Side-chain changes in a minibinder against a Georgenia polyketide cyclase family protein

Target sequence: MASRTLDLPQEWAYAVVTAVRHHGRWIPLTRVDAPARALRAGDDVVGRSALVLVDRMRVTHADPPRELRLVKTGPLLLGEVVITVRPDGPSRAVVDWAEEGVHLRGPLPRRFTAALLRPSLEAMTALALWRIDRSVRRERRRRS

Starting binder sequence: DDDEVEDFFSNDDSKNFEELPEEFFKSVIEVLKAILKIKDPKARRKALELLKIIVIFFKTLIKEIEEDAND

This is the structural model for those sequences.
């Protein structure tokens, strides 16, 4: 899980972080196909990382501006994504991004594949939130 | 310990595994041991390629984190 405070109101922080179609801006070697609108329960999201790491997901819960949940449905990865956004006053918000129980589908032991993936998922989520924060800070400086 | 594991790291592709954090490297070894137990040669080869790709993706993430920290 990665956590970061953004200098955005809760609604804006939620909109920026959950615009998953744009995650390739933050995450290397990654493209995401997703609806070009706010996500709703039942929506499909497909991530592709490092050419062949296909990560199909379905939105199971969307409660803007507080929470988005997705389940990974394969073909390679199973697990859950939970993004929560809490206000920290009127102009800031705390974002938590968790990749939970993620493992490889197939015959390999789930515990070992989960342990293999965890460092990459933690690095990925932390990097994405750091880059979003940097983008927010750069935008504020441009206006001054 | 496992001669097959040592043979895996002795080929040209072994550069992808250099300089890994200890905890991640241990995970790579455990998954590799499980892959080597797969009897179907085609499935085993596919699993080995997937392991290599996961390691490469991790190294790319770490490299970009380090580059950002130096910015």
């Amino acid at each position: 899980m990665a956590s970061r405070t953004l200098d955005l109101p809760q609604e804006w922080a939620y909109a920026v972080v959950t615009a998953v179609r744009h995650h390739g801006r933050w995450i290397p070697l990654t493209r995401v196909d997703a609806p070009a609108r706010a996500l709703r329960a039942g929506d499909d999201v497909v991530g592709r990382s490092a050419l062949v790491l296909v990560d199909r997901m379905r939105v199971t819960h969307a409660d803007p501006p507080r929470e988005l949940r997705l389940v990974k449905t394969g073909p390679l990865l199973l697990g859950e994504v939970v993004i929560t956004v809490r206000p920290d006053g009127p102009s800031r918000a705390v974002v938590d991004w968790a990749e939970e129980g993620v493992h490889l589908r197939g015959p390999l032991p789930r515990r070992f594949t989960a342990a293999l993936l965890r460092p990459s998922l933690e690095a990925m989520t932390a990097l994405a939130l750091w880059r979003i924060d940097r983008s927010v800070r750069r935008e504020r400086r441009r206006r001054s | 310990d496992d001669d097959e594991v040592e043979d895996f790291f002795s080929n040209d592709d072994s550069k992808n595994f250099e300089e890994l954090p200890e905890e991640f490297f241990k995970s790579v070894i455990e998954v590799l041991k499980a892959i080597l137990k797969i009897k179907d040669p085609k499935a085993r080869r596919k699993a080995l390629e997937l392991l290599k790709i996961i390691v490469i993706f991790f190294k790319t993430l770490i490299k970009e984190i380090e580059e950002d920290a130096n910015d």

The target was a Georgenia protein annotated as polyketide cyclase / dehydrase and lipid transport, possibly just one domain of it. The 71-residue binder laid its second and third helices against a helical stretch of the target, running from hydrophobic F112 and L116 to basic R131 and R134. Target P28, L29, V52 and L53 lay alongside. All structures and outcomes here were predicted by computer, and none was measured.

1. F57→M replaced a ring in binder helix 3 that rested on target S49 and L53. The mutant ranked far lower than the starting design and was dropped. It had no reliable pose, but a flexible methionine may have filled this spot less well than a flat, rigid ring.

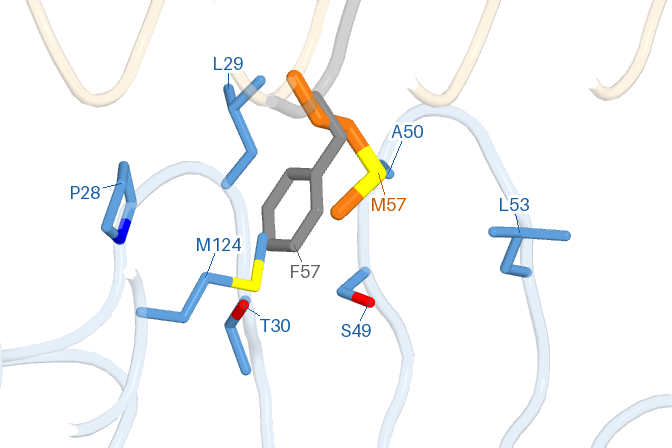
F57→M near target L29, S49 and L53, with the old side chain gray, the new one orange and target residues blue. Each close-up shows one of several predicted models, with close polar atoms joined by dashes; the text goes by what most predictions agree on, which may be fewer bonds.

2. E30→H, I53→E and E64→D came together. Binder E30 had touched target F112, I53 had met target V52 and L53, and E64 had lain on target P28 while pairing with R131. The ranking fell far lower, with no dependable pose. A charge against hydrophobic residues and a shorter reach toward R131 were both plausible causes.

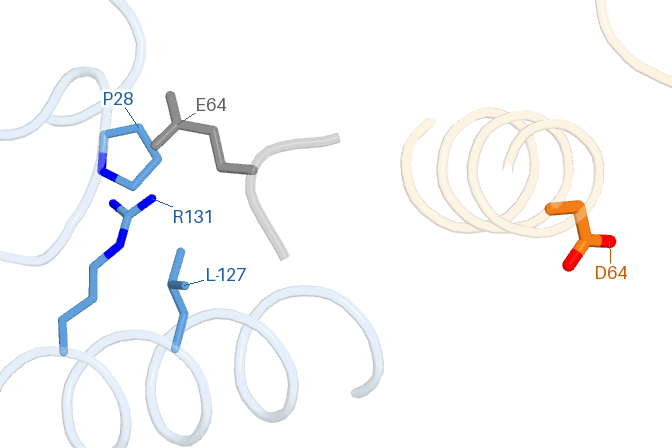
E64→D, overlaid on the earlier pose, with target P28, L127 and R131.

3. F24→V, E30→T and V31→F altered binder helix 2, where F24 had covered target L116 and P119, E30 had touched F112, and V31 had met F112 and L116. This mutant ranked far lower. No trustworthy pose emerged, so a gap at 24 and crowding at 31 remained guesses.

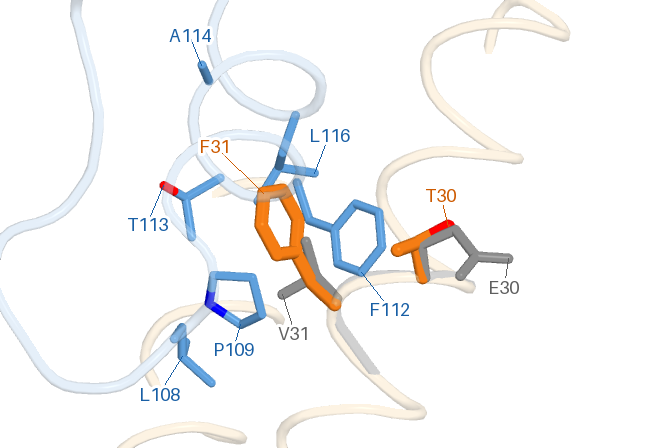
V31→F and E30→T, overlaid on the earlier pose, with target F112, T113 and L116.

4. F58→N exchanged a helix 3 ring lying on target P119 and S120 for a small amide. The rank stayed about level, so the working design was unchanged. N58 hydrogen-bonded to target S120, perhaps making up for the lost packing, while binder F57 lost touch with target L53.

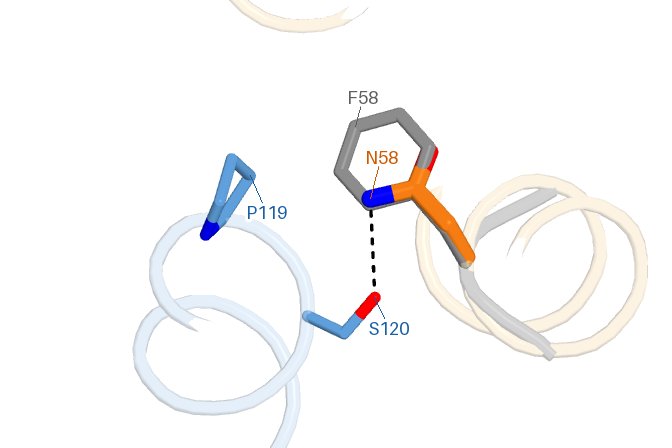
F58→N beside target P119 and S120.

5. I53→V removed one carbon from the helix 3 side chain contacting target V52 and L53. It ranked far lower. The valine only grazed target A50 and V52, suggesting that it was too short for this patch.

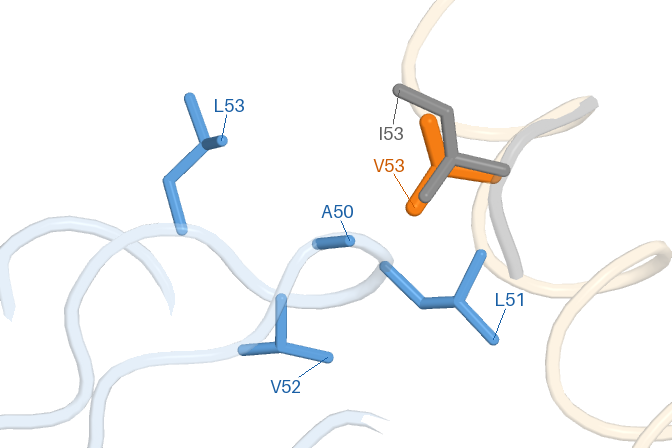
I53→V with target A50, V52 and L53.

6. I53→M put a longer, unbranched side chain at that same position against target V52 and L53. The result was a far lower rank. Methionine kept both contacts, although binder F57 lost target L53, as it had without penalty in mutant 4. The contacts thus left the drop unexplained; isoleucine's particular shape may have mattered.

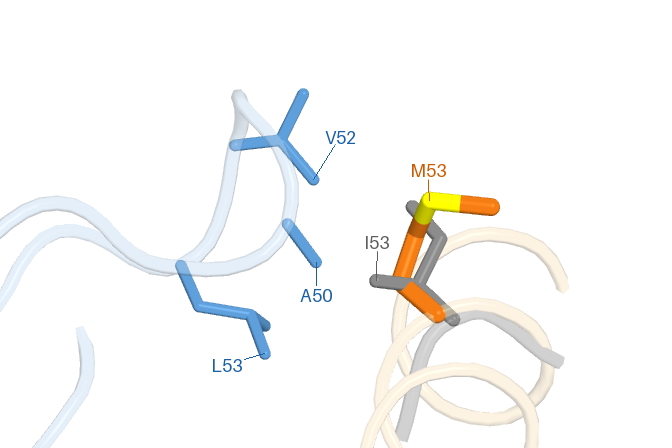
I53→M with target A50, V52 and L53.

7. S27→D, I54→T and E64→L were combined. Binder S27 had hydrogen-bonded to the backbone of target A115, I54 had packed against target L116 and L117, and E64 had paired with target R131. The combination ranked far lower and gave no reliable pose. Each substitution removed chemistry that suited its partner, so any could have contributed.

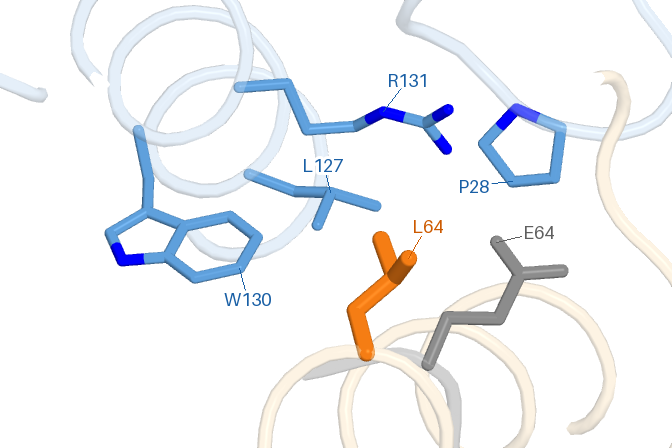
E64→L near target P28, L127 and R131.

8. F24→Y, I53→L and F57→W changed the binder residues facing target L116/P119, V52/L53 and S49/L53, respectively. The mutant ranked lower. Y24 and L53 kept their partners, but W57 met target S49, S120 and L121, and binder S27 lost target L116. The bigger ring may have disturbed the fit, though it was not tested alone.

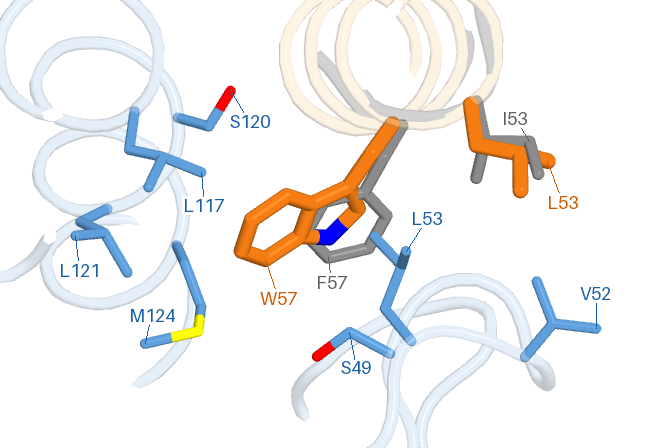
F57→W and I53→L among target S49, V52, L53, S120 and L121.

9. V5→N changed a residue in binder helix 1 with no consistent target contact. It ranked higher and became the working design. N5 made no lasting contact either, but binder F17 reached target A126, L20 reached P119, and K15 hydrogen-bonded to the backbone of target M1. Binder E30 lost target F112, and F57 lost S49 and L53. The benefit was presumably indirect, perhaps a repositioning of the binder's N-terminal region.

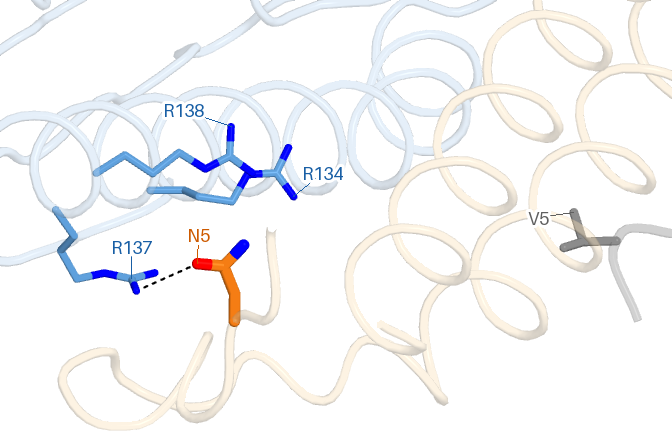
V5→N, with the old binder overlaid on the new pose, near target R134, R137 and R138.

10. F8→P replaced a helix 1 ring that now lay on target W130. The ranking hardly moved, and the substitution was not kept. Proline had no regular partner, while binder F57 regained target S49. The ring at 8 appeared dispensable in this background.

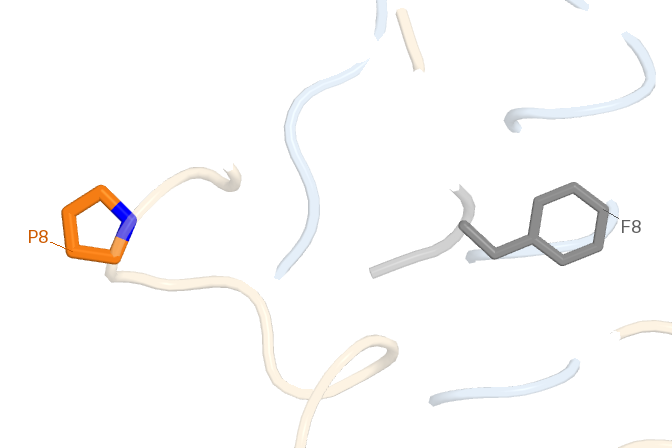
F8→P, with the old binder overlaid on the new pose and no target residue close enough to draw.

11. N16→F in helix 2 was joined by A43→E and A47→W in helix 3. Binder N16 and A43 had lacked stable contacts, and A47 had only brushed target L108. This mutant ranked higher, and all three substitutions entered the working design. F16 covered target A123 and A126, W47 spread over the target loop at L104, G106, P107 and L108, and E43 skimmed P107. Binder K15 traded target M1 for a salt bridge with E122, L20 also reached E122, and F17 left A126. Binder E23 no longer sat near that like-charged glutamate. Extra hydrophobic burial probably helped, but no substitution was isolated.

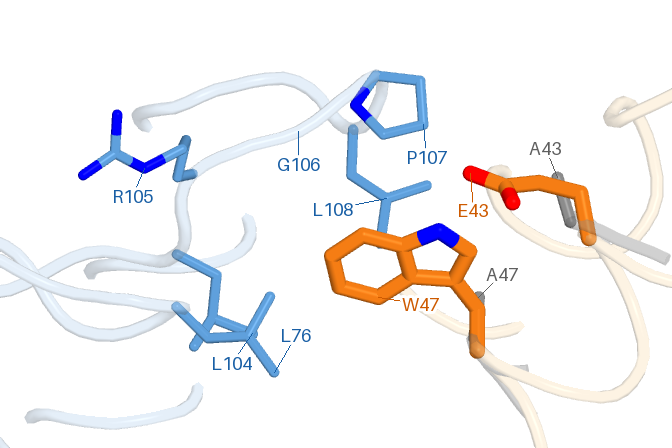
A47→W and A43→E by target L104, G106, P107 and L108.

12. F8→E, F16→W and E23→S came next. Binder F8 had rested on target R4 and W130, F16 had covered A123 and A126, and E23 had formed a salt bridge with target R118. They ranked lower than the working design. W16 kept both alanines and added target E122, but E8 and S23 only brushed target R137 and P119, respectively. The salt bridges from binder E23 and K15 both vanished, a possible cause.

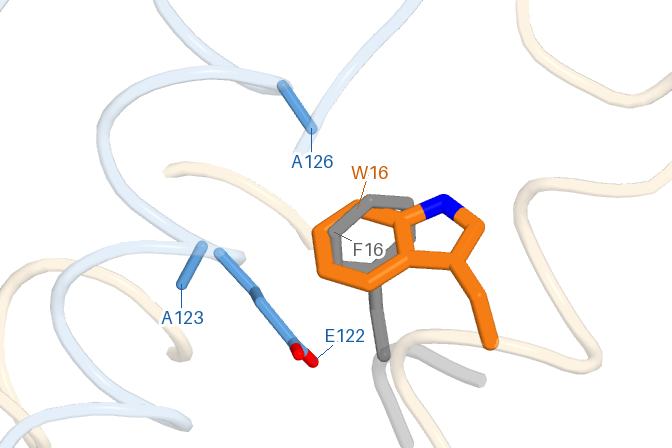
F16→W, with the old binder overlaid on the new pose, beside target E122, A123 and A126.

13. E4→M, F16→Y and E30→F replaced a salt bridge to target R141, the ring on target A123 and A126, and a glancing contact with target F112. The mutant ranked about the same and was set aside. M4 grazed target R137, Y16 kept only A126, F30 settled on F112, and binder V28 gained target L116. Gains and losses may have cancelled.

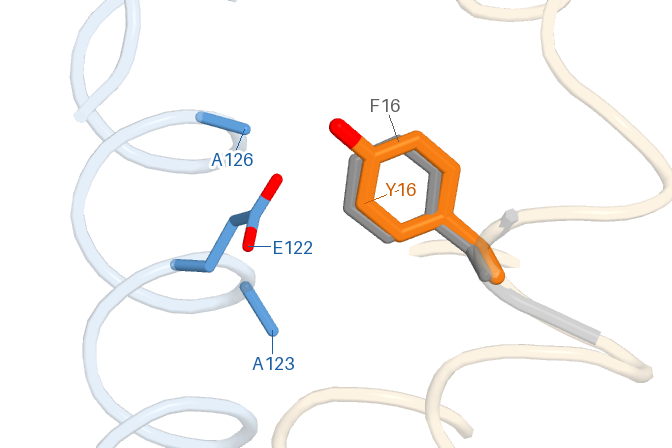
F16→Y with target E122, A123 and A126.

14. A34→L enlarged a helix 2 residue that lightly touched target L108, P109 and F112. With the rank essentially unchanged, it was not adopted. Leucine packed against target P109 and F112, and binder E30 regained F112, while S27 lost its packing on target A115. More bulk here apparently offered no net benefit.

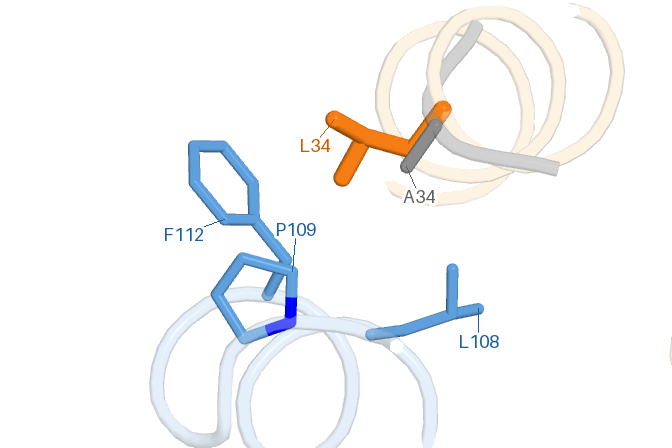
A34→L near target L108, P109 and F112.

15. F8→Y, F58→L and D68→I were made together. Binder F8 had touched target R4 and W130, F58 had touched P119 and S120, and D68 had lain on W130 while pairing with R131 and R134. A lower rank followed. Y8 kept only target R4, L58 kept both partners, and I68 kept only W130. Helix 2 gained contacts around target F112 to L116 but lost some at E122 and A126. Removing an acid between two arginines was a likely, though unisolated, cost.

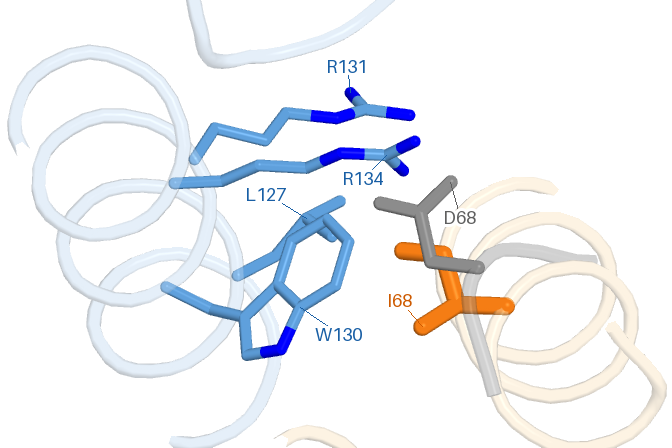
D68→I with target W130, R131 and R134.

16. E23→K, F24→Y and E30→H altered the helix 2 residues that paired with target R118, covered L116 and P119, and brushed F112. The mutant ranked lower. K23 had no steady partner, Y24 kept its contacts, and H30 packed against target F112. Binder W47 and F57 gained target L76 and S49, respectively, but K15 and L20 lost E122, and F16 lost A126. Placing a positive charge near target R118 may have hurt.

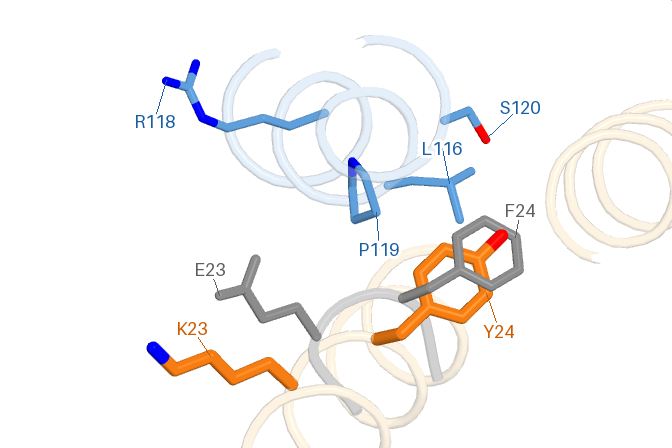
F24→Y and E23→K with target L116, R118 and P119.

Mutant 11 was the best design overall, carrying V5→N, N16→F, A43→E and A47→W. It ranked higher than the start, with a confidently predicted interface.

Final sequence: DDDENEDFFSNDDSKFFEELPEEFFKSVIEVLKAILKIKDPKERRKWLELLKIIVIFFKTLIKEIEEDAND

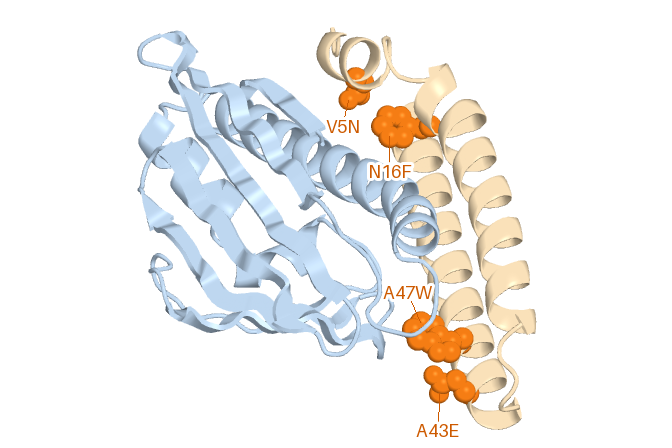
The whole final complex, with the target pale blue, the binder pale orange and side chains differing from the start as orange spheres.

The predictions favored a hydrophobic core with charged edges. Binder I53, against target V52, and F57, finally against target I27, L29 and A50, had the clearest support: valine or methionine at 53 and methionine at 57 were each very costly alone. Binder F24, V31, L51 and I54 surrounded target L116, S27 supplied a hydrogen bond to the backbone of target A115, and L61 and I65 covered target A123. Aromatics at binder 16 and 47 extended the footprint to target A126 and the L104–L108 loop, although their support was joint.

At the edges, the predictions favored acids at binder 23, 64 and 68 facing target R118, R131 and R134, and a lysine at 15 facing target E122. Every mutant that replaced one of those acids ranked lower, always alongside other substitutions. Asparagine was preferred to valine at binder 5, while 8, 34 and 58 each tolerated a change. The main things to avoid were reshaping the side chains at 53 and 57 and stripping those acids away from the target's arginines.